User: What chemical problem does a binder face on this RidA family protein from Halobacteria? The target sequence is: MKPIEPAGHSPPVPISPGVTHDDLLFVSGQVPQEPDSGRILGDDVETQTEAVLENLESVLNEADASLDDVVKTQVFLADIADFDGMNEAYETIVPEPYPARSAVEVGGLVGDILVEIEAIAVVDRD

The starting nanobody, numbered sequentially and not by an antibody scheme, is: QVQLVESGGGLVQAEGSLRLSCLVSGDTFNAYIQGWYRQAPGKQREFVARILRSGGINYADSVRGRFTISKDNSKKTLYLQMGSLQPEDTAVYYCRLLYDDVYWGQGTQVTVSS

Co-folded model of the target and the binder:
Amino acid sequence: MKPIEPAGHSPPVPISPGVTHDDLLFVSGQVPQEPDSGRILGDDVETQTEAVLENLESVLNEADASLDDVVKTQVFLADIADFDGMNEAYETIVPEPYPARSAVEVGGLVGDILVEIEAIAVVDRD
Amino acid sequence: QVQLVESGGGLVQAEGSLRLSCLVSGDTFNAYIQGWYRQAPGKQREFVARILRSGGINYADSVRGRFTISKDNSKKTLYLQMGSLQPEDTAVYYCRLLYDDVYWGQGTQVTVSS
């Protein structure tokens, strides 16, 4: 198991931003926070989804991967009514062919946010 | 203070080209996400193109292959090169930054005549 950390960022909680095992990269749930300031980016789900997916790609890039390598996503919504808004941003950022996905409403998200996304990617082991 | 100033719009015939510029004032040009949106008369504002801080570039399906987004960090300018323009591309085009908040320009009109 090899931890992946974006440069200049240490999580304030007991997680790794990403972990590789064999050909798989597991990316922790990303939130719509600017990494340096901790500020939540955006008031609507579309903007928050953009920020989440940028954060997810930053973790992927540390493992020399990108959103093209993602095979599974899991989307956590504060409110299922935001499903269409999440999809609007998601489909403009996540490339085809799309990963397998679950999208669900949850009882709560840390930080009073609208969306969190985790992912699994396949990485080369050269 | 963040200000975004678009330029380069105008009237062009179908199949023509235009290059839009967005000059960013202040220290926020290296934003988290930089992009272009547009709003046609009577329609909602829609996504056109964006550059992610990580380097990823996204386009709306309606413009893919015809439009190219780019930036020049030394000039603090975001560009949209628009080719093969069609009447359906007629809209006010807005520059947008996501930095510590969402910032919008005032827009530049693009009109494509048939």
């Amino acid at each position: 198991m090899k931890p992946i950390e974006p440069a200049g960022h240490s999580p304030p909680v007991p997680i790794s931003p990403g972990v590789t095992h064999d050909d798989l990269l597991f990316v922790s749930g990303q939130v719509p926070q600017e990494p340096d300031s901790g500020r939540i980016l955006g008031d609507d789900v579309e903007t928050q989804t953009e920020a989440v997916l940028e954060n997810l790609e930053s973790v992927l890039n540390e493992a020399d991967a990108s959103l093209d390598d993602v095979v599974k996503t899991q989307v956590f919504l504060a409110d299922i009514a935001d499903f269409d808004g999440m999809n609007e941003a998601y489909e403009t950022i996540v490339p085809e062919p799309y990963p397998a996905r679950s999208a669900v409403e949850v009882g709560g998200l840390v930080g009073d946010i609208l969306v969190e996304i985790e992912a699994i990617a396949v990485v080369d082991r050269d | 203070q963040v200000q975004l100033v678009e330029s380069g719009g105008g009237l062009v015939q179908a199949e023509g080209s235009l290059r839009l510029s967005c000059l960013v004032s202040g220290d926020t040009f290296n934003a988290y996400i930089q992009g272009w949106y547009r709003q046609a008369p009577g329609k909602q504002r829609e996504f056109v193109a964006r550059i992610l801080r990580s380097g990823g570039i996204n386009y709306a399906d309606s413009v893919r292959g015809r439009f190219t987004i780019s930036k020049d960090n030394s000039k603090k300018t975001l560009y949209l090169q628009m080719g093969s323009l069609q009447p359906e591309d007629t809209a006010v085009y807005y520059c947008r930054l996501l930095y510590d908040d969402v910032y919008w320009g005032q827009g530049t009109q693009v009109t494509v005549s048939s």

Advisor: The site is a helical surface with adjoining loops, where the target's acidic E34, E50, E54 and E57 sit among nonpolar L41, A51 and I93. A binder has to cover the nonpolar patches without leaving buried carboxylates unpaired. All structures and binding effects here come from computer prediction, not from experiments.

User: The first trial changes the binder's S to R at position 54, N to K at position 58 and D to M at position 100. S54 hydrogen-bonds to the target's E54 and E57, N58 to its T92 backbone, and D100's backbone to its R39. If built, would this beat the starting design?

Advisor: Probably not; it is predicted to fall far short. No reliable pose emerges, so contacts can't explain why.

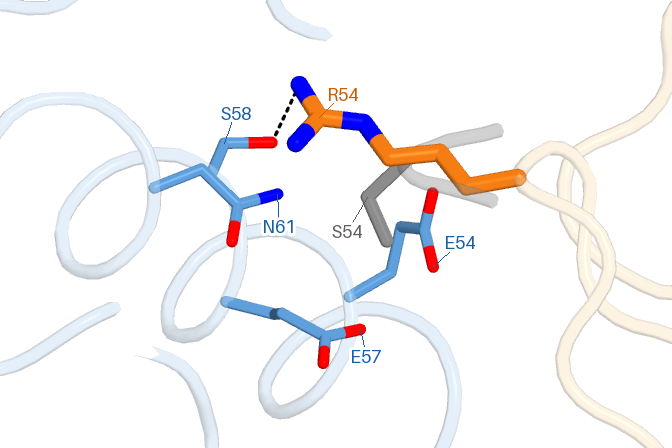
S to R at position 54 near the target's E54 and E57, with the old side chain gray, the new one orange and target residues blue. Here and below, any dashes link polar atoms that lie close in one sampled model; the discussion ignores those that don't recur across predictions.

User: Next come I to L at position 33, R to K at position 50 and N to S at position 58. I33 rests on the target's E50, R50 forms a salt bridge with it, and both R50 and N58 touch T92 and I93. What is the expected affinity change?

Advisor: A large predicted decrease. L33 also reaches the target's E54, and K50 keeps the salt bridge, but neither K50 nor S58 touches I93. Charge alone may be insufficient, though the replacements can't be judged separately.

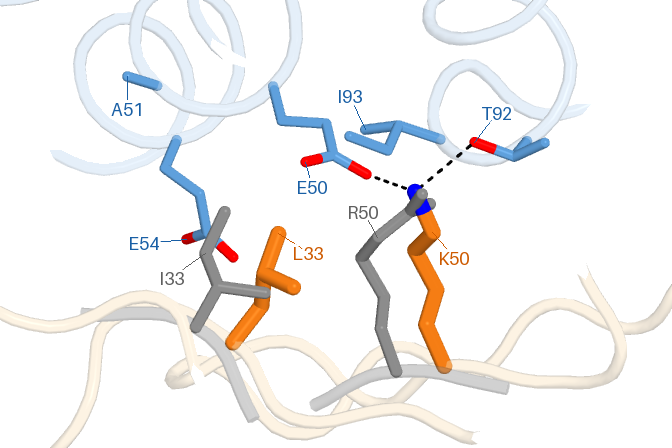
R to K at position 50 and I to L at position 33, with the target's E50, E54 and I93.

User: Take R to Y at position 53, S to D at position 54 and D to H at position 100. These residues meet the target at E34, at E54 and E57, and at R39, respectively. Does that compromise binding?

Advisor: Yes, severely, by prediction, and the binder's placement is uncertain. Removing a positive charge and adding a negative one beside glutamates could cause repulsion.

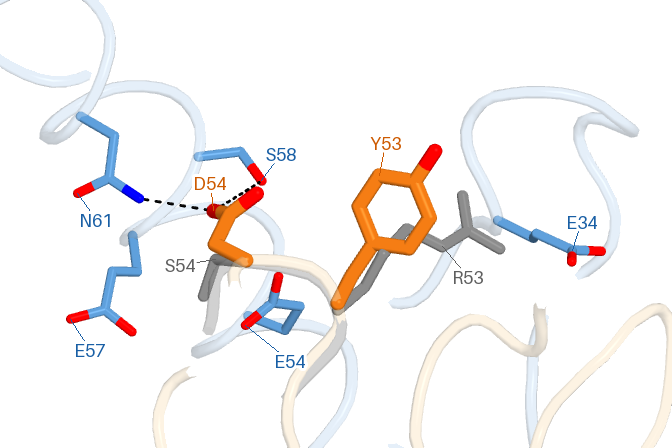
S to D at position 54 and R to Y at position 53, near the target's E34, E54 and E57.

User: In CDR3, R96 bonds to the target's T47 and E50, Y99 grazes E34 and L41, and D100 meets R39. Would R to Y at position 96, Y to G at position 99 and D to L at position 100 beat the starting design?

Advisor: Probably not; predicted binding is far weaker, without a dependable pose. Losing the charge that pairs with the target's E50 is one possible cause.

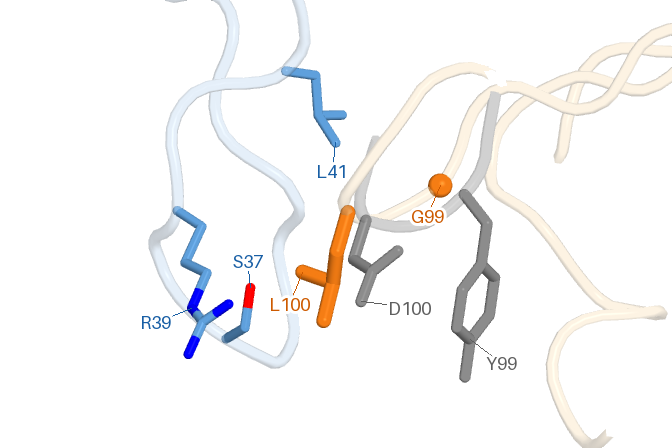
D to L at position 100 and Y to G at position 99, beside the target's R39 and L41.

User: What affinity change is expected from D to E at position 100 alone, where the backbone bonds to the target's R39?

Advisor: None to speak of, so the starting design stays. E100 leans on R39 in place of that bond, suggesting that either acid suits this spot.

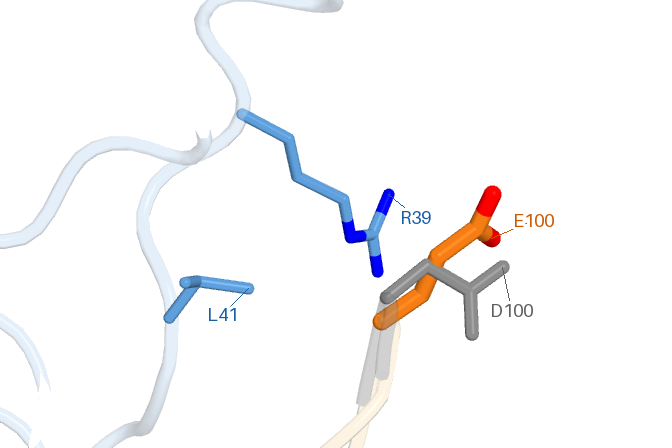
D to E at position 100, beside the target's R39 and L41.

User: Consider R to Y at position 50, R to G at position 53 and Y to N at position 99. The arginines pair with the target's E50 and E34, while Y99 skims E34 and L41. Does binding suffer?

Advisor: Yes, it is predicted to suffer greatly. The complex can't be modelled with confidence, but stripping positive charge from a binder facing so much acid may contribute.

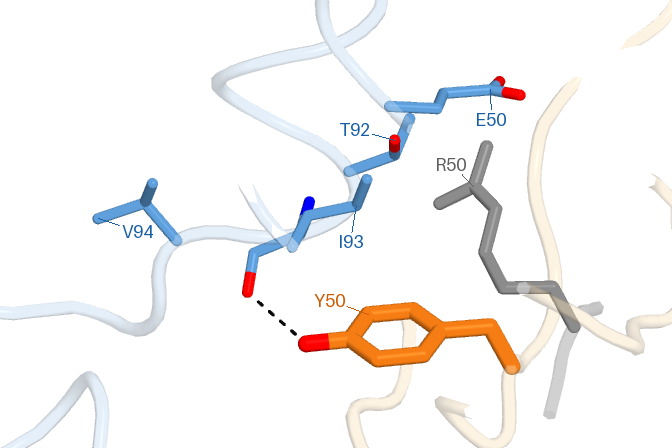
R to Y at position 50, near the target's E50, T92 and I93.

User: If I to V at position 33 were built, shortening the side chain against the target's E50, would it beat the starting design?

Advisor: Most likely, yes; predicted binding improves, making this the best design so far. V33 still rests on E50, so the contacts don't explain the gain. A smaller nonpolar group may simply fit more comfortably.

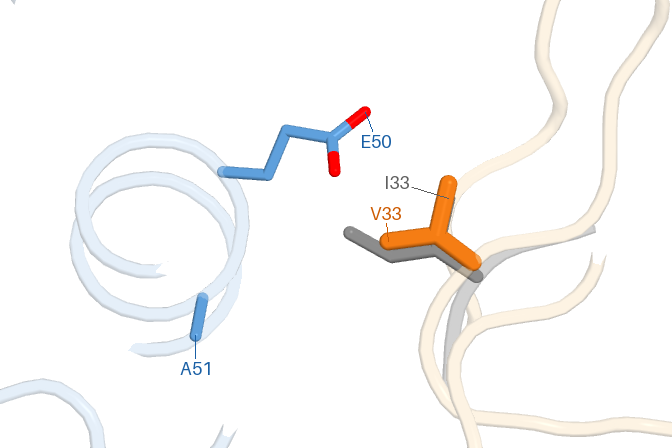
I to V at position 33, beside the target's E50 and A51.

User: With V33 kept, CDR2 gets R to Q at position 53, S to A at position 54 and G to S at position 56. R53 pairs with the target's E34, S54 bonds to E54 and E57, and G56 brushes E57. What change is expected?

Advisor: An increase in predicted affinity, and all three carry forward. The E34 salt bridge goes, but the backbones of Q53 and A54 bond to the target's E54, and A54's also to N61. S56 engages E57 through both backbone and side chain. The loop may sit better along the helix, though no single replacement can take the credit.

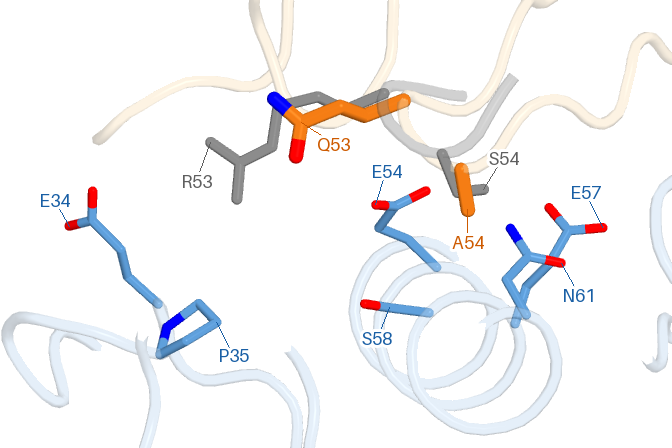
S to A at position 54 and R to Q at position 53, near the target's E34, E54, E57 and N61.

User: Now take T to A at position 28, Q to R at position 53 and A to S at position 54. T28 has no lasting contact, Q53 and A54 bond to the target's E54, and A54 also meets E57 and N61. Does this compromise binding?

Advisor: Yes, the predicted loss is large. A28 stays clear and R53 keeps its backbone bond. S54 bonds to the target's E57 but loses N61, and S56 loses its backbone bond to E57. The added hydroxyl may unsettle the loop.

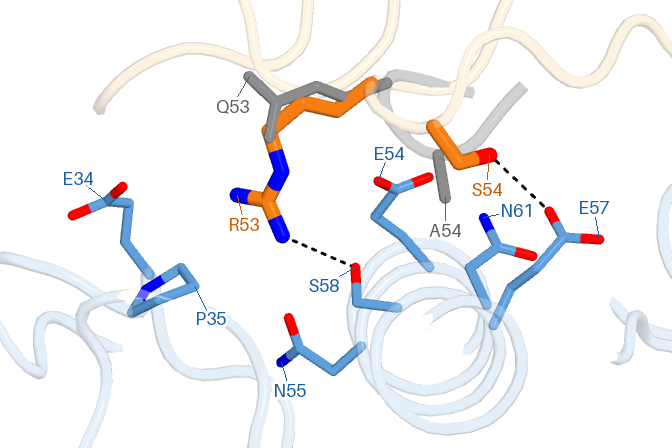
A to S at position 54 and Q to R at position 53, near the target's E54, E57 and N61.

User: S56 bonds to the target's E57, R96 to T47 and E50, and Y99 just reaches L41. Would S to K at position 56, R to K at position 96 and Y to I at position 99 beat the best design so far?

Advisor: Probably not; it is expected to bind far less well. K96 keeps both partners and I99 stays peripheral, but K56 leaves the target's E57. That lost anchor is a plausible cause, despite lysine's complementary charge.

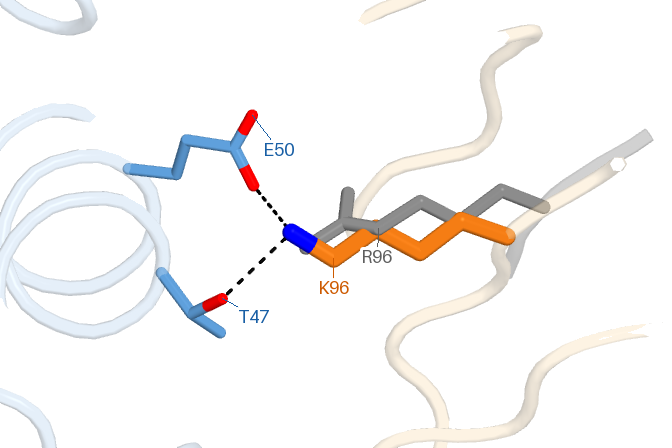
R to K at position 96, with the target's T47 and E50.

User: What is expected from Y to L at position 32, Q to R at position 53 and S to G at position 56? Y32 bonds to the target's E34 and covers P35, L41 and E54, while Q53 and S56 bond to E54 and E57.

Advisor: A steep drop in predicted affinity. R53 keeps its bond, but L32 loses the target's E34 and L41, and G56 hardly reaches E57. Both the aromatic ring and serine's hydrogen bonds may matter.

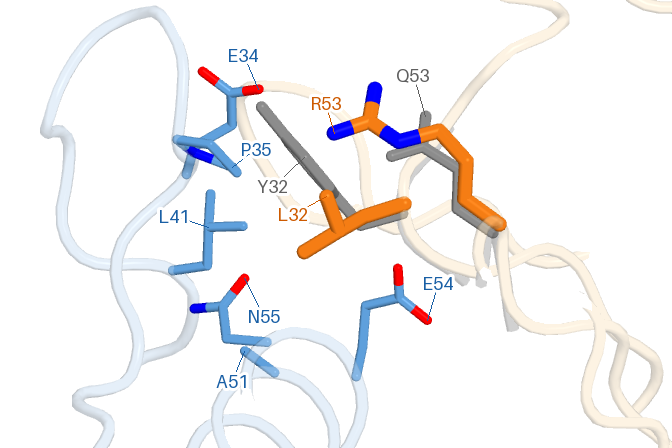
Y to L at position 32 and Q to R at position 53, near the target's E34, P35, L41 and E54.

User: Another trial combines T to A at position 28, Q to M at position 34 and Q to R at position 53. Only Q53 steadily touches the target, through a backbone bond to E54. Is binding compromised?

Advisor: No, it is a predicted improvement, and becomes the best design so far. A28 and M34 make no steady contact, R53 keeps the bond, and the binder's D100 regains contact with the target's R39. That hardly explains the gain. The ninth trial shared A28 and R53, which hints that its S54 was harmful, that M34 helps, or both.

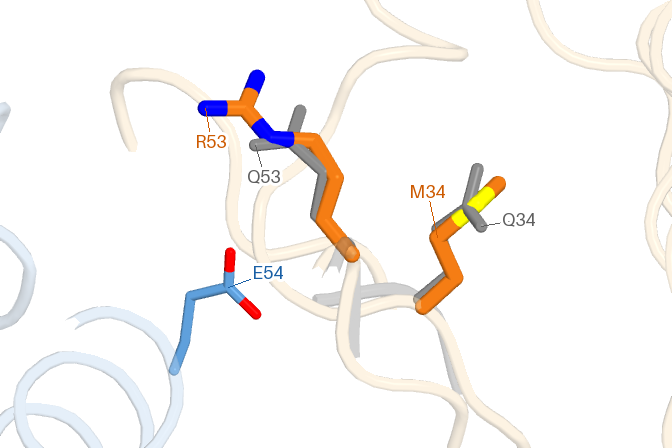
Q to R at position 53 and Q to M at position 34, with the target's E54.

User: R50 pairs with the target's E50, bonds to T92 and lies against I93. If R to I at position 50 were built, would it come out ahead?

Advisor: Probably not; it is predicted to fall short. I50 keeps only the target's I93, and the binder's R96 loses its bond to T47. Nonpolar contact apparently can't replace arginine's polar interactions.

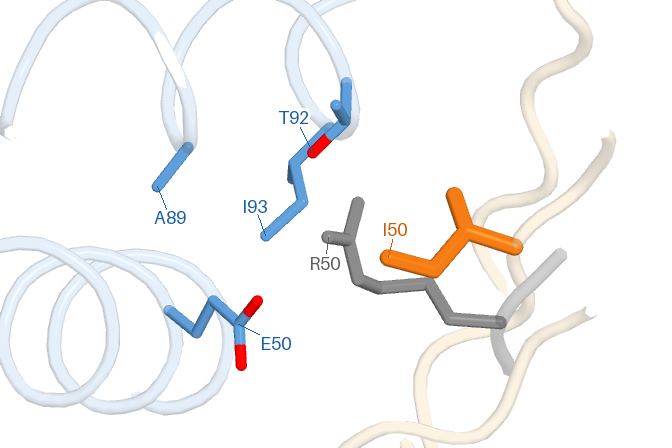
R to I at position 50, near the target's E50, T92 and I93.

User: What affinity change is expected from R to Q at position 50, L to D at position 52 and N to H at position 58? They currently touch the target's E50, E54 and T92, respectively.

Advisor: A large computed decrease, with no trustworthy pose. Removing the salt bridge while placing an acid beside the target's E54 could be doubly unfavorable.

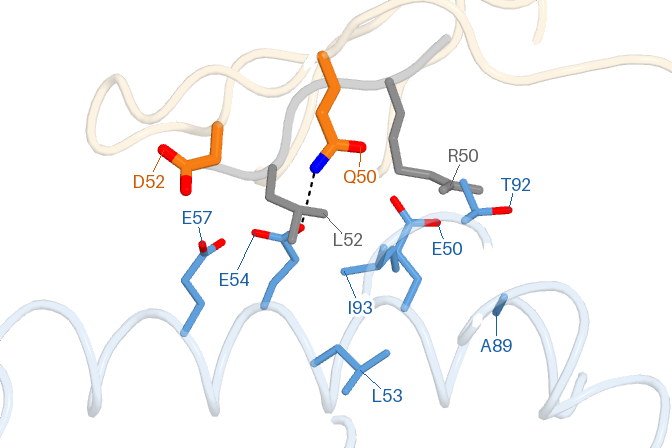
R to Q at position 50 and L to D at position 52, near the target's E50, E54 and E57.

User: Does R to Y at position 50 by itself compromise binding, given R50's contacts with the target's E50, T92 and I93?

Advisor: Yes, heavily, in the prediction. Y50 hydrogen-bonds to E50 and touches T92 and I93, but forms no salt bridge. The binder's V33 and L52 lose their contacts. Since isoleucine costs less, the rigid ring probably disturbs the fit as well.

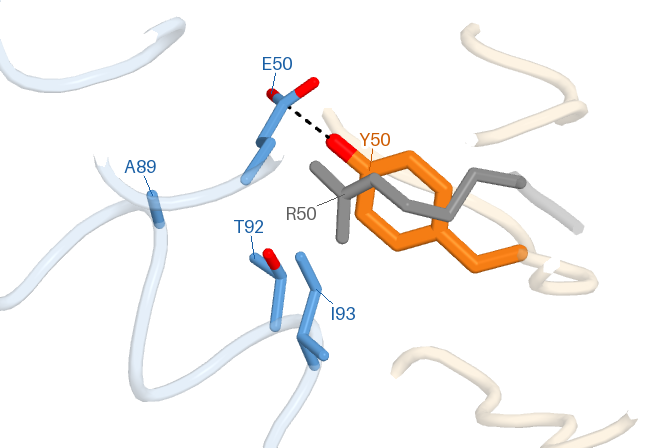
R to Y at position 50, with the target's E50, T92 and I93.

User: Y32 covers the target's E34, P35 and L41, V33 meets E50, and N58 meets T92 and I93. Would Y to N at position 32, V to H at position 33 and N to M at position 58 beat the best design so far?

Advisor: Probably not; it is predicted to trail far behind. The binding geometry is unresolved, so the cause remains open.

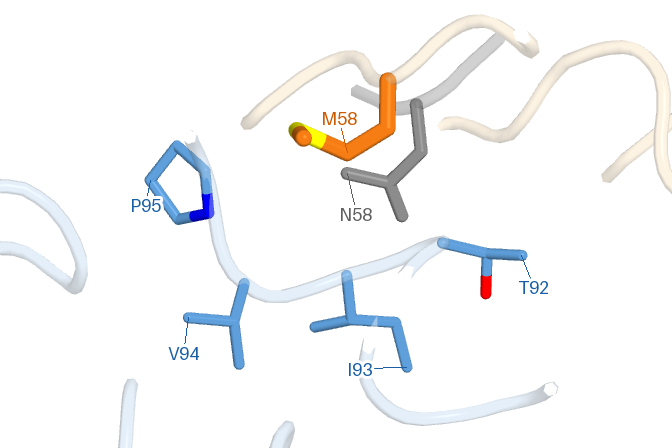
N to M at position 58, beside the target's T92 and I93.

User: What is expected from Y to V at position 32, R to G at position 50 and A to S at position 54? Y32 spans the target's E34, P35, L41 and E54, R50 pairs with E50, and A54 meets E54, E57, S58 and N61.

Advisor: A decrease in predicted affinity. V32 keeps only the target's L41 and E54, G50 has no steady contact, and S54 adds a side-chain bond to E54. The binder's L52 reaches E57 and I93, perhaps partly offsetting the loss of the larger side chains.

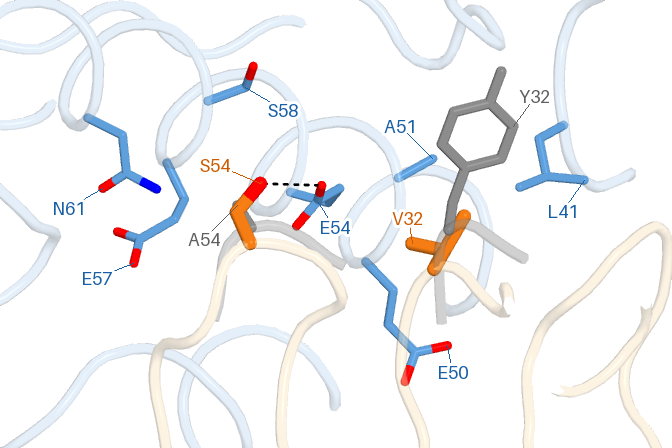
A to S at position 54 and Y to V at position 32, near the target's L41, E54 and N61.

User: Consider R to M at position 50, L to Y at position 52 and D to Q at position 100, which face the target's E50, E54 and R39, respectively. Does binding suffer?

Advisor: Yes, predicted binding falls sharply, and no convincing arrangement is found. Lost charge pairing and extra bulk at position 52 are possible reasons.

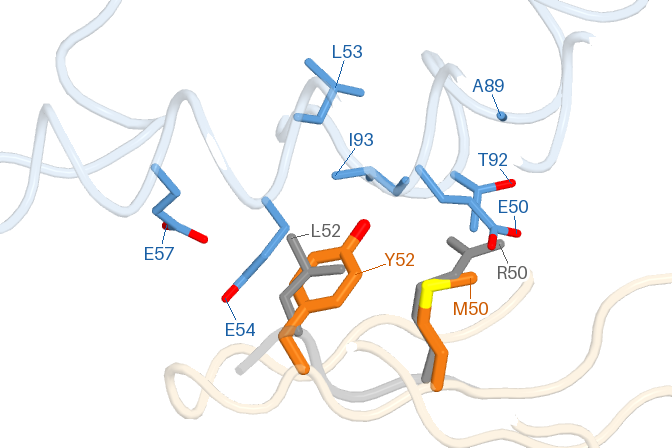
R to M at position 50 and L to Y at position 52, near the target's E50, E54 and I93.

User: V33 rests against the target's E50. If V to N at position 33 were built, would it beat the best design so far?

Advisor: Probably not; it is expected to be much weaker. N33 hydrogen-bonds to E50, but the binder's Y32 loses the target's E34, and A54 loses its bond to E54. The new bond may not repay burying an amide and shifting the neighbors.

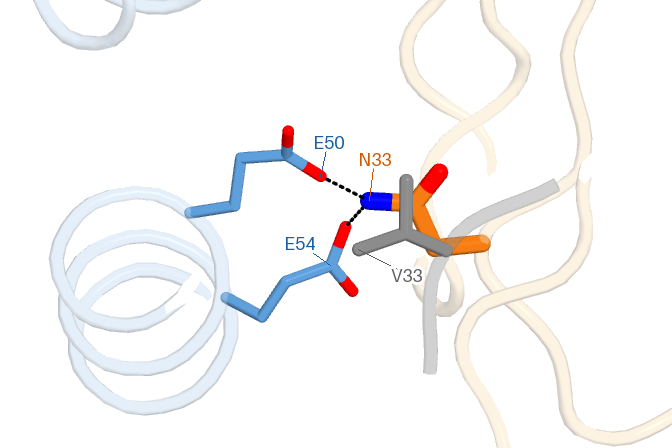
V to N at position 33, beside the target's E50 and E54.

User: Which design is best overall?

Advisor: The one from the twelfth trial, with a confidently modelled interface and far better predicted binding than the start. It carries A28, V33, M34, A54 and S56, with position 53 back at R. Its sequence is: QVQLVESGGGLVQAEGSLRLSCLVSGDAFNAYVMGWYRQAPGKQREFVARILRAGSINYADSVRGRFTISKDNSKKTLYLQMGSLQPEDTAVYYCRLLYDDVYWGQGTQVTVSS

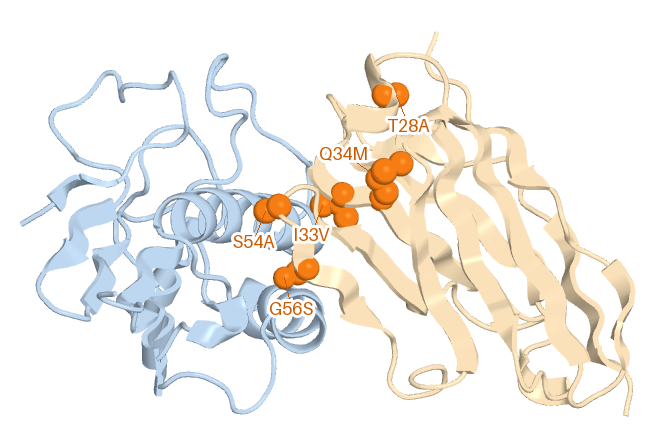
The final complex, with the target pale blue, the binder pale orange and side chains that differ from the start as orange spheres.

User: So what does this target want from a binder?

Advisor: The predictions favor arginine at binder position 50, pairing with the target's E50 while reaching T92 and I93, and a small nonpolar valine at position 33. Single replacements support both.

The remaining evidence comes from contacts and combined replacements, so it is less certain. The binder's R96 also pairs with the target's E50, Y32 covers the patch around P35 and L41, and N58 bonds to T92. Small A54 and S56 appear to let CDR2 hydrogen-bond along the target's E54, E57 and N61, while the binder's L52 and L98 supply nonpolar contact. Position 100 accepts either acid.

The predictions argue against removing the charge or adding a ring at position 50, against a polar side chain at position 33, and, more tentatively, against new acids in CDR2. They also give no reason to assume that an extra hydrogen bond or positive charge helps unless it fits.